# Exploring a minibinder's interface with SCALIN_C03_0099

The surface this binder covers is built mainly from β-strands, with helices and loops at its margins, and it mixes hydrophobic side chains with polar and charged ones. It belongs to the UPF0235 protein SCALIN_C03_0099 from Planctomycetota. Nothing here is measured: all structures and outcomes are computed predictions.

Target: MININAVKDGIVVSVKVQPNASKERVVGEYADQIKIAVTVAPEKGKANKAVVKVLSQWLGIKNSDIQIISGETSRDKKVFIRNINEEDFSRIKI

Starting minibinder, 87 residues: SLPVYSPKVNRIYDELKKLAKKLKIKEEDFPVVIEPHEPGQKVGKIVEDQDGKNYILSEKVENEVFFIMAPKKYIKLFKKRIKKLAQ

Structure prediction before any mutation:
């Protein structure tokens, strides 16, 4: 039960970052968040590019359509995804 | 479905878009995200985005938070403008 907020021009979702993983991937649901594994160490800010890359590859959209808007130095991040609506996103299996 | 925003929130949104257009920022490069303010959420910070290209500003207006993404040279201008409009 991922929390998906409809906003102007897209959606906002919550992400939980799992650092120091063996490979980068979408792990699954974690409470109301999308859990994303990244290979980088848990240094503040280092995971942000990796999170965007994983989401971009998973959704088949450009990096420029994805923006971390909150939690830039936290494992708990809010991510804006442009040009997708809540209904279409909710149909994507995690 | 989108939330229904107050007239003040909608006016601020429109004014920020107008300012971005005046500064010749492409519409696709200036998303304005409005979310409900959460208890304990801190706002007013300006932080660098994931690419180092833009800065992200969060500001509270009524019960909403505006997230504004703009180049370094303009982000403080947007902060001044939204704070003035929110008074």
């Amino acid at each position: 039960m991922i929390n998906i907020n409809a906003v102007k021009d897209g959606i906002v979702v919550s992400v939980k970052v799992q650092p120091n993983a063996s490979k980068e991937r979408v792990v699954g649901e974690y409470a109301d968040q999308i859990k994303i594994a990244v290979t980088v160490a848990p240094e503040k800010g280092k995971a942000n590019k990796a999170v965007v890359k994983v989401l971009s590859q998973w959704l088949g959209i450009k990096n420029s359509d994805i923006q971390i808007i909150s939690g830039e130095t936290s494992r708990d991040k809010k991510v804006f995804i442009r040009n997708i609506n809540e209904e279409d996103f909710s149909r994507i299996k995690i | 479905s989108l939330p229904v925003y107050s007239p003040k929130v909608n006016r601020i949104y429109d004014e920020l878009k107008k300012l971005a257009k005046k500064l010749k920022i492409k519409e696709e490069d200036f998303p304005v995200v409005i979310e409900p303010h959460e208890p304990g959420q801190k706002v007013g910070k300006i932080v660098e985005d994931q690419d180092g290209k833009n800065y992200i500003l969060s500001e509270k207006v009524e019960n909403e938070v505006f997230f504004i993404m703009a180049p370094k040279k303009y982000i403080k201008l947007f902060k001044k403008r939204i704070k003035k409009l929110a008074q």

Each variant is made from the baseline, the best design so far, and compared with it. Residues belong to the binder unless marked as the target's.

## 1. P3V, K17N and F67L

Strand residue F67 rests on target I69 and S70, while P3 and K17 graze target A6 and D9, respectively. What follows when all three change?

Result: The variant is a far poorer predicted binder, with no reliable placement on the target. Losing the aromatic ring may matter, but that substitution is not isolated.

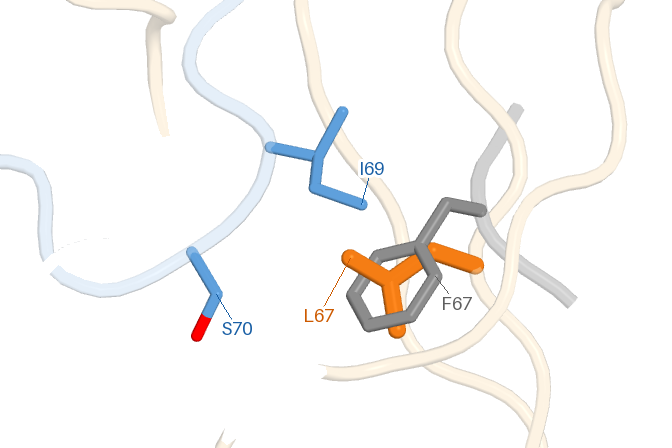
F67L overlaid on the baseline pose near target I69 and S70, with the old side chain gray, the new orange and target residues blue. Only one of the repeated predictions is pictured each time, with dashes for its possible hydrogen bonds; only those that persist from model to model count as bonds in the text.

## 2. Q50R

Loop residue Q50 touches target N48, V52 and Q67 and hydrogen-bonds to the target backbone at I66 and I68. How does arginine compare?

Result: It makes a far poorer predicted binder. R50 shifts toward target G45 and forms a salt bridge with target E72, which apparently cannot replace the glutamine's backbone bonds.

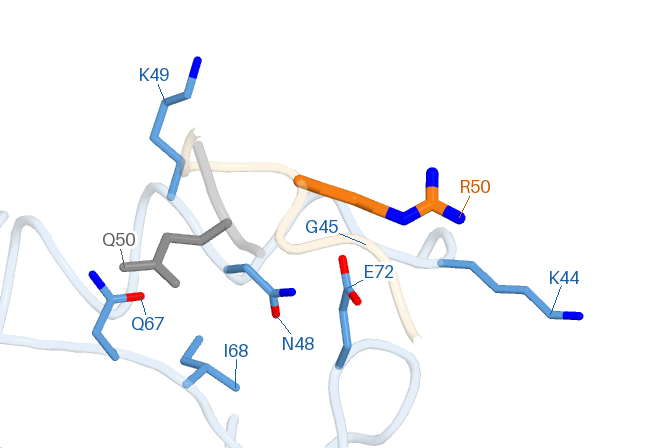
Q50R among target G45, N48, I68 and E72.

## 3. E38T

E38, in a loop, forms a salt bridge with target K78. What does a short, neutral threonine do here?

Result: Predicted binding is about the same, and the baseline stays. T38 makes no lasting contact, suggesting that the bridge contributes little.

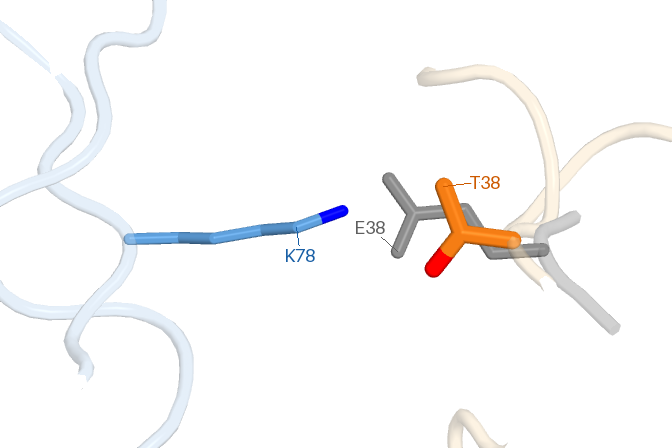
E38T beside target K78.

## 4. Y5F, E38L and F67T

Y5 lies against target K8, E38 pairs with target K78, and F67 covers target I69 and S70. How does replacing them together turn out?

Result: This is a much poorer predicted binder, and its position is uncertain. Threonine may be too small to cover target I69, though the other substitutions could contribute.

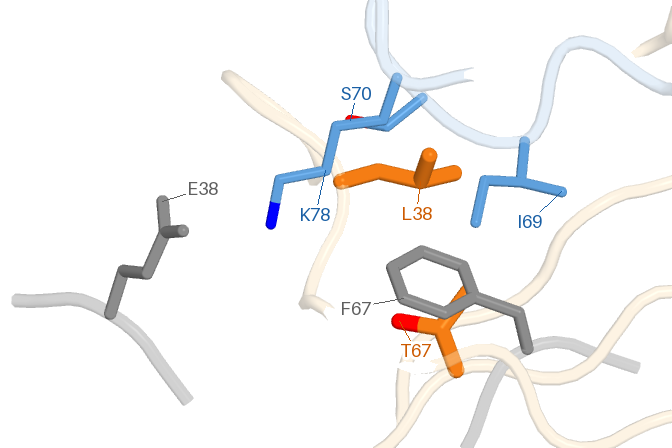
E38L and F67T overlaid on the baseline pose, with target I69, S70 and K78.

## 5. E28R, E38D and I56L

The backbone of loop residue E28 bonds to target R82, E38 pairs with target K78, and strand residue I56 touches target I69. What comes of a charge reversal and two conservative substitutions?

Result: A poorer predicted binder emerges. Those contacts survive, but R28 sits near target K62, so repulsion is a plausible cost.

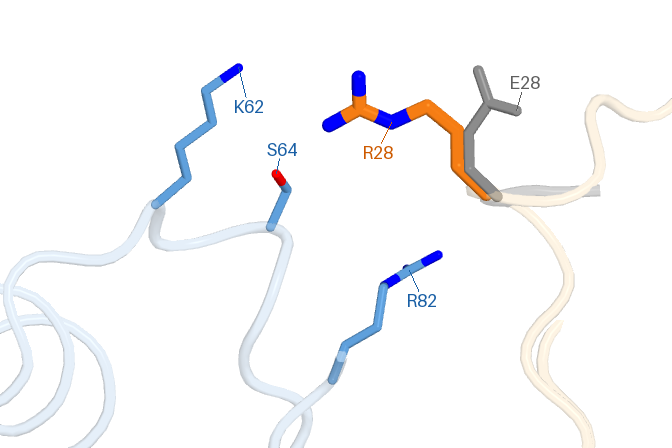
E28R with target K62, S64 and R82.

## 6. S1I, D29F and E38R

Among these loop residues, S1 skims target A6 and E86, D29 skims target R82, and E38 pairs with target K78. What if all three grow?

Result: The variant is a poorer predicted binder. F29 reaches target S64, but R38 puts a positive charge beside target K78, which may cost more than simply removing the bridge.

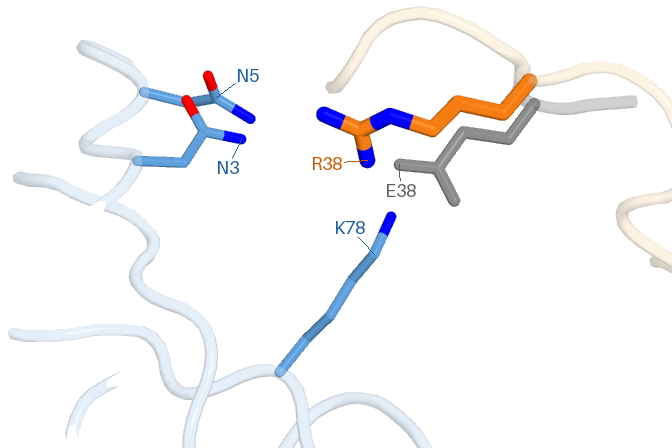
E38R with target N3, N5 and K78.

## 7. E35L, H37F and M69K

Strand residue E35 hydrogen-bonds to target N5, touches target V12 and pairs with target K78. H37 has no regular partner, and M69 lies on target Q67 and I69. How does this combination fare?

Result: It is a far poorer predicted binder. Without a dependable model of the complex, the cause is unclear, although lysine beside hydrophobic target I69 is one candidate.

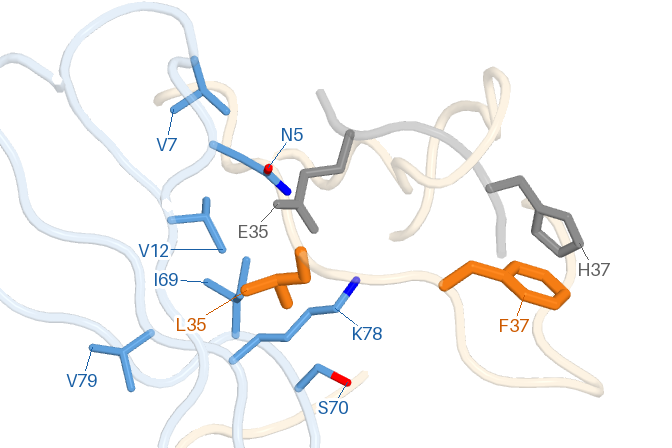
E35L and H37F overlaid on the baseline pose, with target N5, V12 and K78.

## 8. L2M and D49Y

In the loops, L2 contacts target V7 and K8, and D49 brushes target Q67. What do methionine and tyrosine bring?

Result: Together they give a much poorer predicted binder. M2 keeps the old contacts and Y49 bonds to the backbone of target I68, but Q50 loses contact with target V52 and Q67 and its bond to target I66. The tyrosine may displace its neighbour.

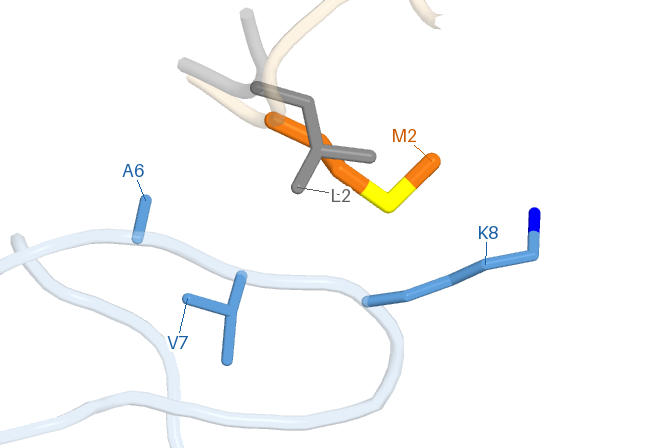
L2M with target A6, V7 and K8.

## 9. V33I and F67Y

On the strands, V33 meets target V7 and F80, and F67 meets target I69 and S70. What happens when each is slightly enlarged?

Result: This better predicted binder becomes the baseline. I33 additionally reaches target I69, which Y67 still covers while letting go of target S70. Fuller hydrophobic packing may explain the gain, but neither substitution is tested alone.

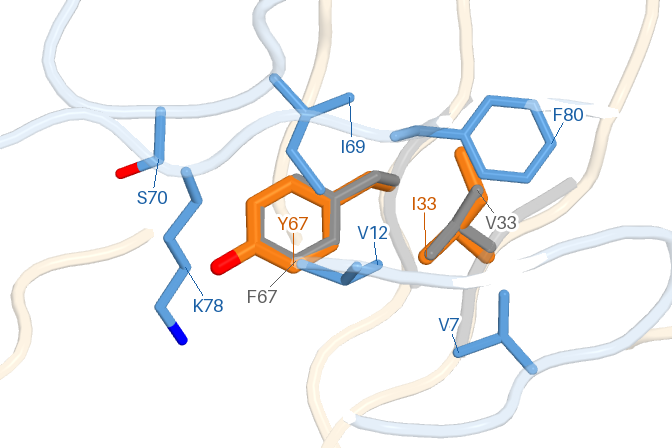
V33I and F67Y with target V7, I69, S70 and F80.

## 10. Q50V

Q50 now hydrogen-bonds to target Q67 as well as the target backbone. How does a small hydrophobic residue serve here?

Result: Valine yields a far poorer predicted binder. It touches only target N48, and its side chain cannot form hydrogen bonds, which probably explains the loss.

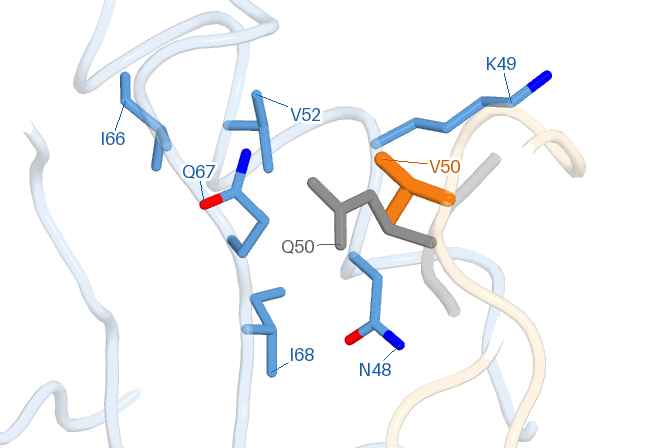
Q50V with target N48, I66, Q67 and I68.

## 11. E64W

Strand residue E64 has no persistent contact with the target. Does tryptophan make a difference?

Result: The variant is a better predicted binder, and E64W is carried forward. W64 has no persistent contact either, so the contacts do not explain the gain.

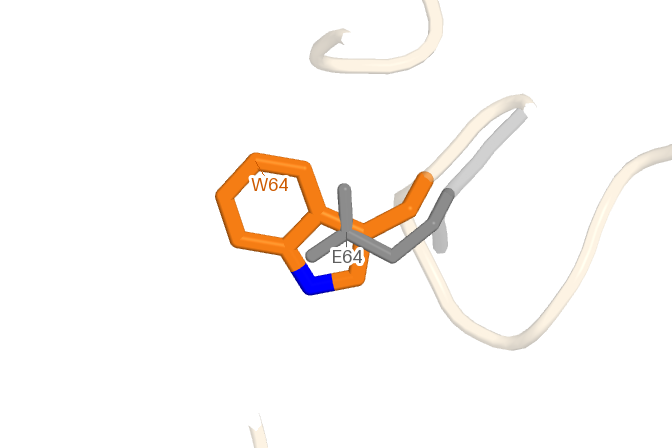
E64W, with no target residue close enough to draw.

## 12. Y5F, E38D and Q50M

Y5 leans on target K8, E38 pairs with target K78, and Q50 bonds to target I66, Q67 and I68. What is the effect of these similarly sized replacements?

Result: They produce a poorer predicted binder. D38 keeps the bridge, F5 leaves target K8, and M50 lies against target N48, K49 and V52. The missing hydrogen bonds are a likely cost.

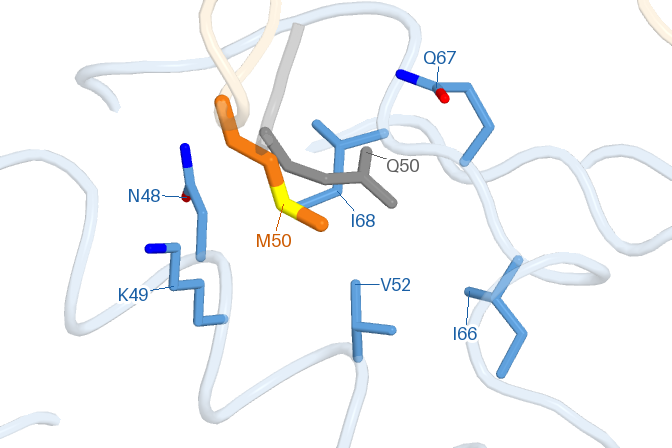
Q50M with target N48, K49, V52 and I68.

## 13. Q50E and M69Q

Q50 holds the target backbone, and strand residue M69 now touches only target Q67. What if they become an acid and an amide?

Result: The pair makes a poorer predicted binder. Q69 bonds to the backbone of target I68, while E50 moves toward target G45, N48 and E72. Glutamate lacks glutamine's side-chain hydrogen-bond donor, which may explain the move.

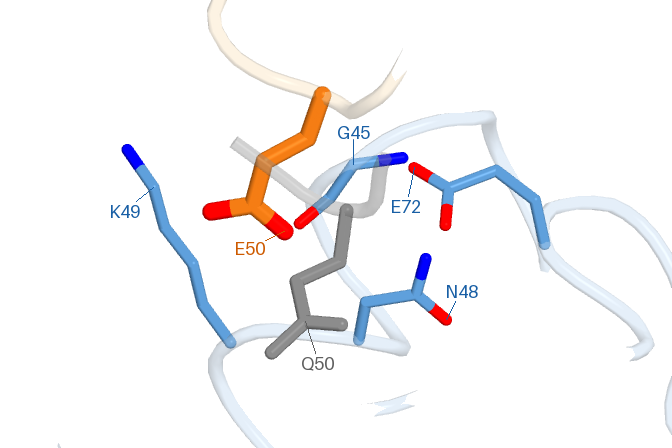
Q50E with target G45, N48 and E72, the old binder overlaid on the new pose.

## 14. E38N and M69N

E38 pairs with target K78, and M69 rests on target Q67. How does asparagine do at both positions?

Result: It gives a comparable predicted binder, so the baseline is kept. N38 only grazes target K78 and N69 still meets target Q67, suggesting that both positions allow some freedom.

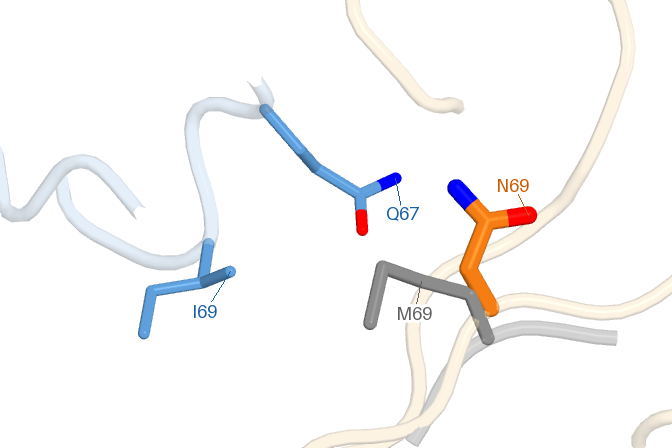
M69N with target Q67 and I69.

## 15. E28D, E35K and Q50L

E28 bonds through its backbone to target R82, E35 engages target N5, V12 and K78, and Q50 bonds to the target backbone. Where do these substitutions lead?

Result: They lead to a far poorer predicted binder with no trustworthy placement. L50 cannot make the amide's bonds and K35 may repel target K78, but these effects cannot be separated.

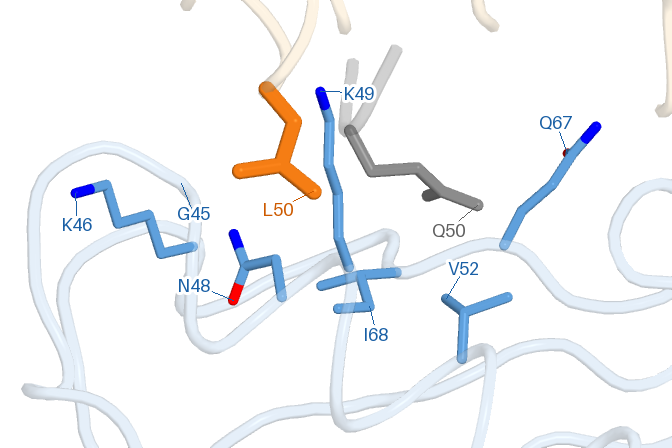
Q50L with target N48, V52, Q67 and I68.

## 16. Y5L, N10E and Q50E

Y5 lies on target K8, which helix residue N10 just reaches, and Q50 bonds to target I66, Q67 and I68. What do a leucine and two acids change?

Result: The design is a much poorer predicted binder. E10 gains a salt bridge with target K8, but L2 and L5 largely withdraw from that lysine. E50 bonds instead to the target backbone at K46, N48 and K49, apparently an inadequate exchange.

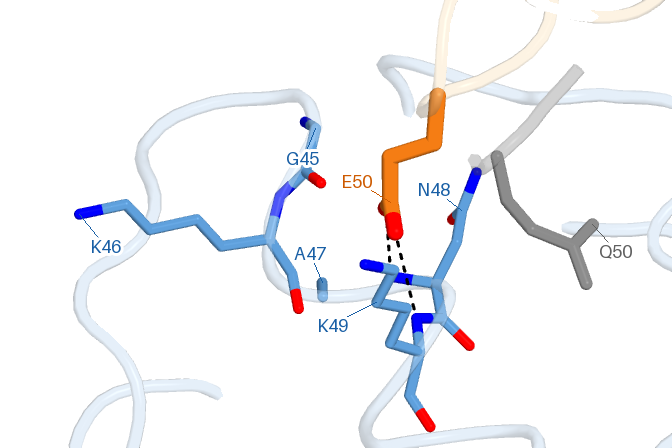
Q50E with target K46, N48 and K49, the old binder overlaid on the new pose.

## 17. E28K, P31M and E35L

E28 bonds to target R82 through its backbone. On the first strand, P31 touches target F80, and E35 engages target N5, V12 and K78. How do lysine, methionine and leucine compare?

Result: The variant is a better predicted binder, and all three substitutions join the baseline. M31 spans target Q67, I69 and F80, while L35 rests on target N5 and V12. The backbones of E27 and F30 take over bonding to target R82. Broader hydrophobic coverage may outweigh the lost salt bridge, though no single substitution can be credited.

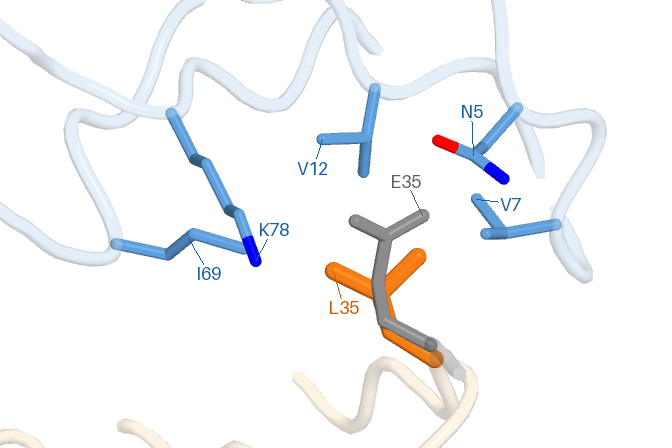
E35L with target N5, V7, V12 and K78.

## 18. D49H and Q50E

D49 lightly contacts target Q67, while Q50 bonds to it and to the adjoining target backbone. What if the negative charge moves one position along the loop?

Result: A poorer predicted binder follows. H49 hydrogen-bonds to target Q67 and E50 sits against target N48, V52 and I68, but the backbone bonds are gone, probably the main cost.

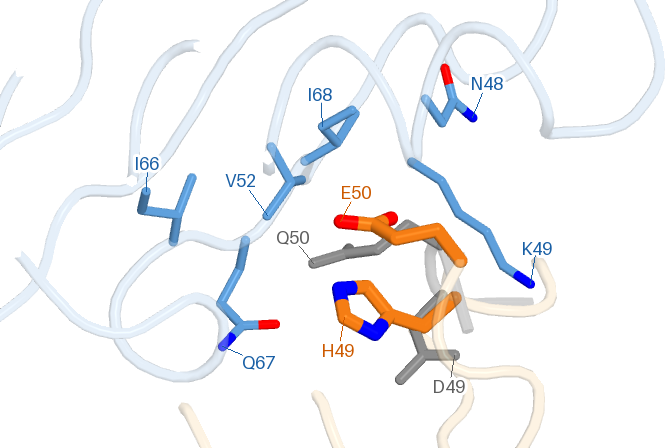
Q50E and D49H with target N48, V52, Q67 and I68.

## 19. I34V and R81L

Strand residue I34 only brushes target V7, and helix residue R81 has no regular target partner. Does replacing them matter?

Result: The variant is about as good a predicted binder as the baseline, which stays. Neither position changes its contacts.

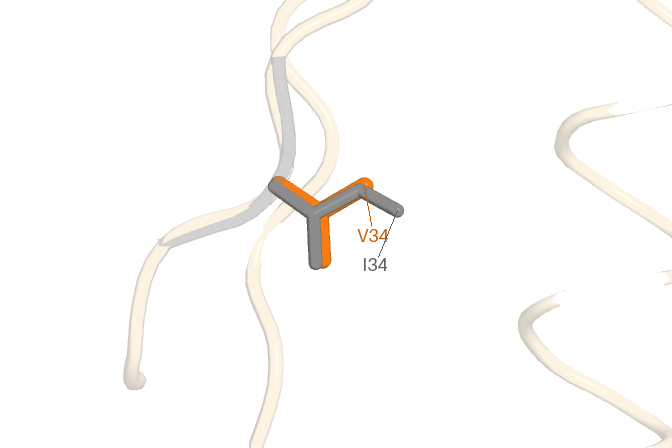
I34V, with no target residue close enough to draw.

## What the target asks of a binder

The best design is variant 17, a far better predicted binder than the start, with a confidently modelled interface. It carries E28K, P31M, V33I, E35L, E64W and F67Y.

Final sequence: SLPVYSPKVNRIYDELKKLAKKLKIKEKDFMVIILPHEPGQKVGKIVEDQDGKNYILSEKVENWVFYIMAPKKYIKLFKKRIKKLAQ

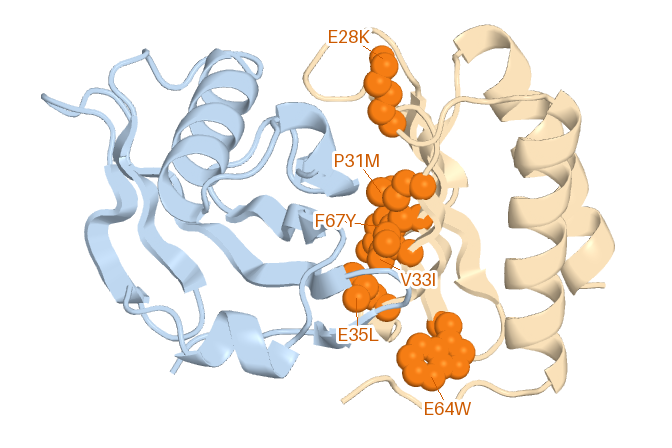
The final complex, with the target pale blue, the binder pale orange and side chains that differ from the start as orange spheres.

The predictions most clearly favor glutamine at binder position 50, where an amide can both donate and accept hydrogen bonds at the backbone of target I66 and I68. Every variant replacing it is a poorer predicted binder, although only arginine and valine are tested alone.

They also favor hydrophobic coverage of target V7, V12, I69 and F80, supplied by binder M31, I33 and L35 and an aromatic ring at 67. Around this patch, binder L2, Y5 and Y13 lie against target K8, and the binder backbone holds target R82. Tryptophan at binder position 64 is favored without a clear reason, while the salt bridges to target K78 appear dispensable.

On the less certain evidence of combined substitutions, the predictions disfavor a bulky tyrosine at binder position 49, a smaller nonaromatic residue at 67, and positive charges placed close to target K62 or K78.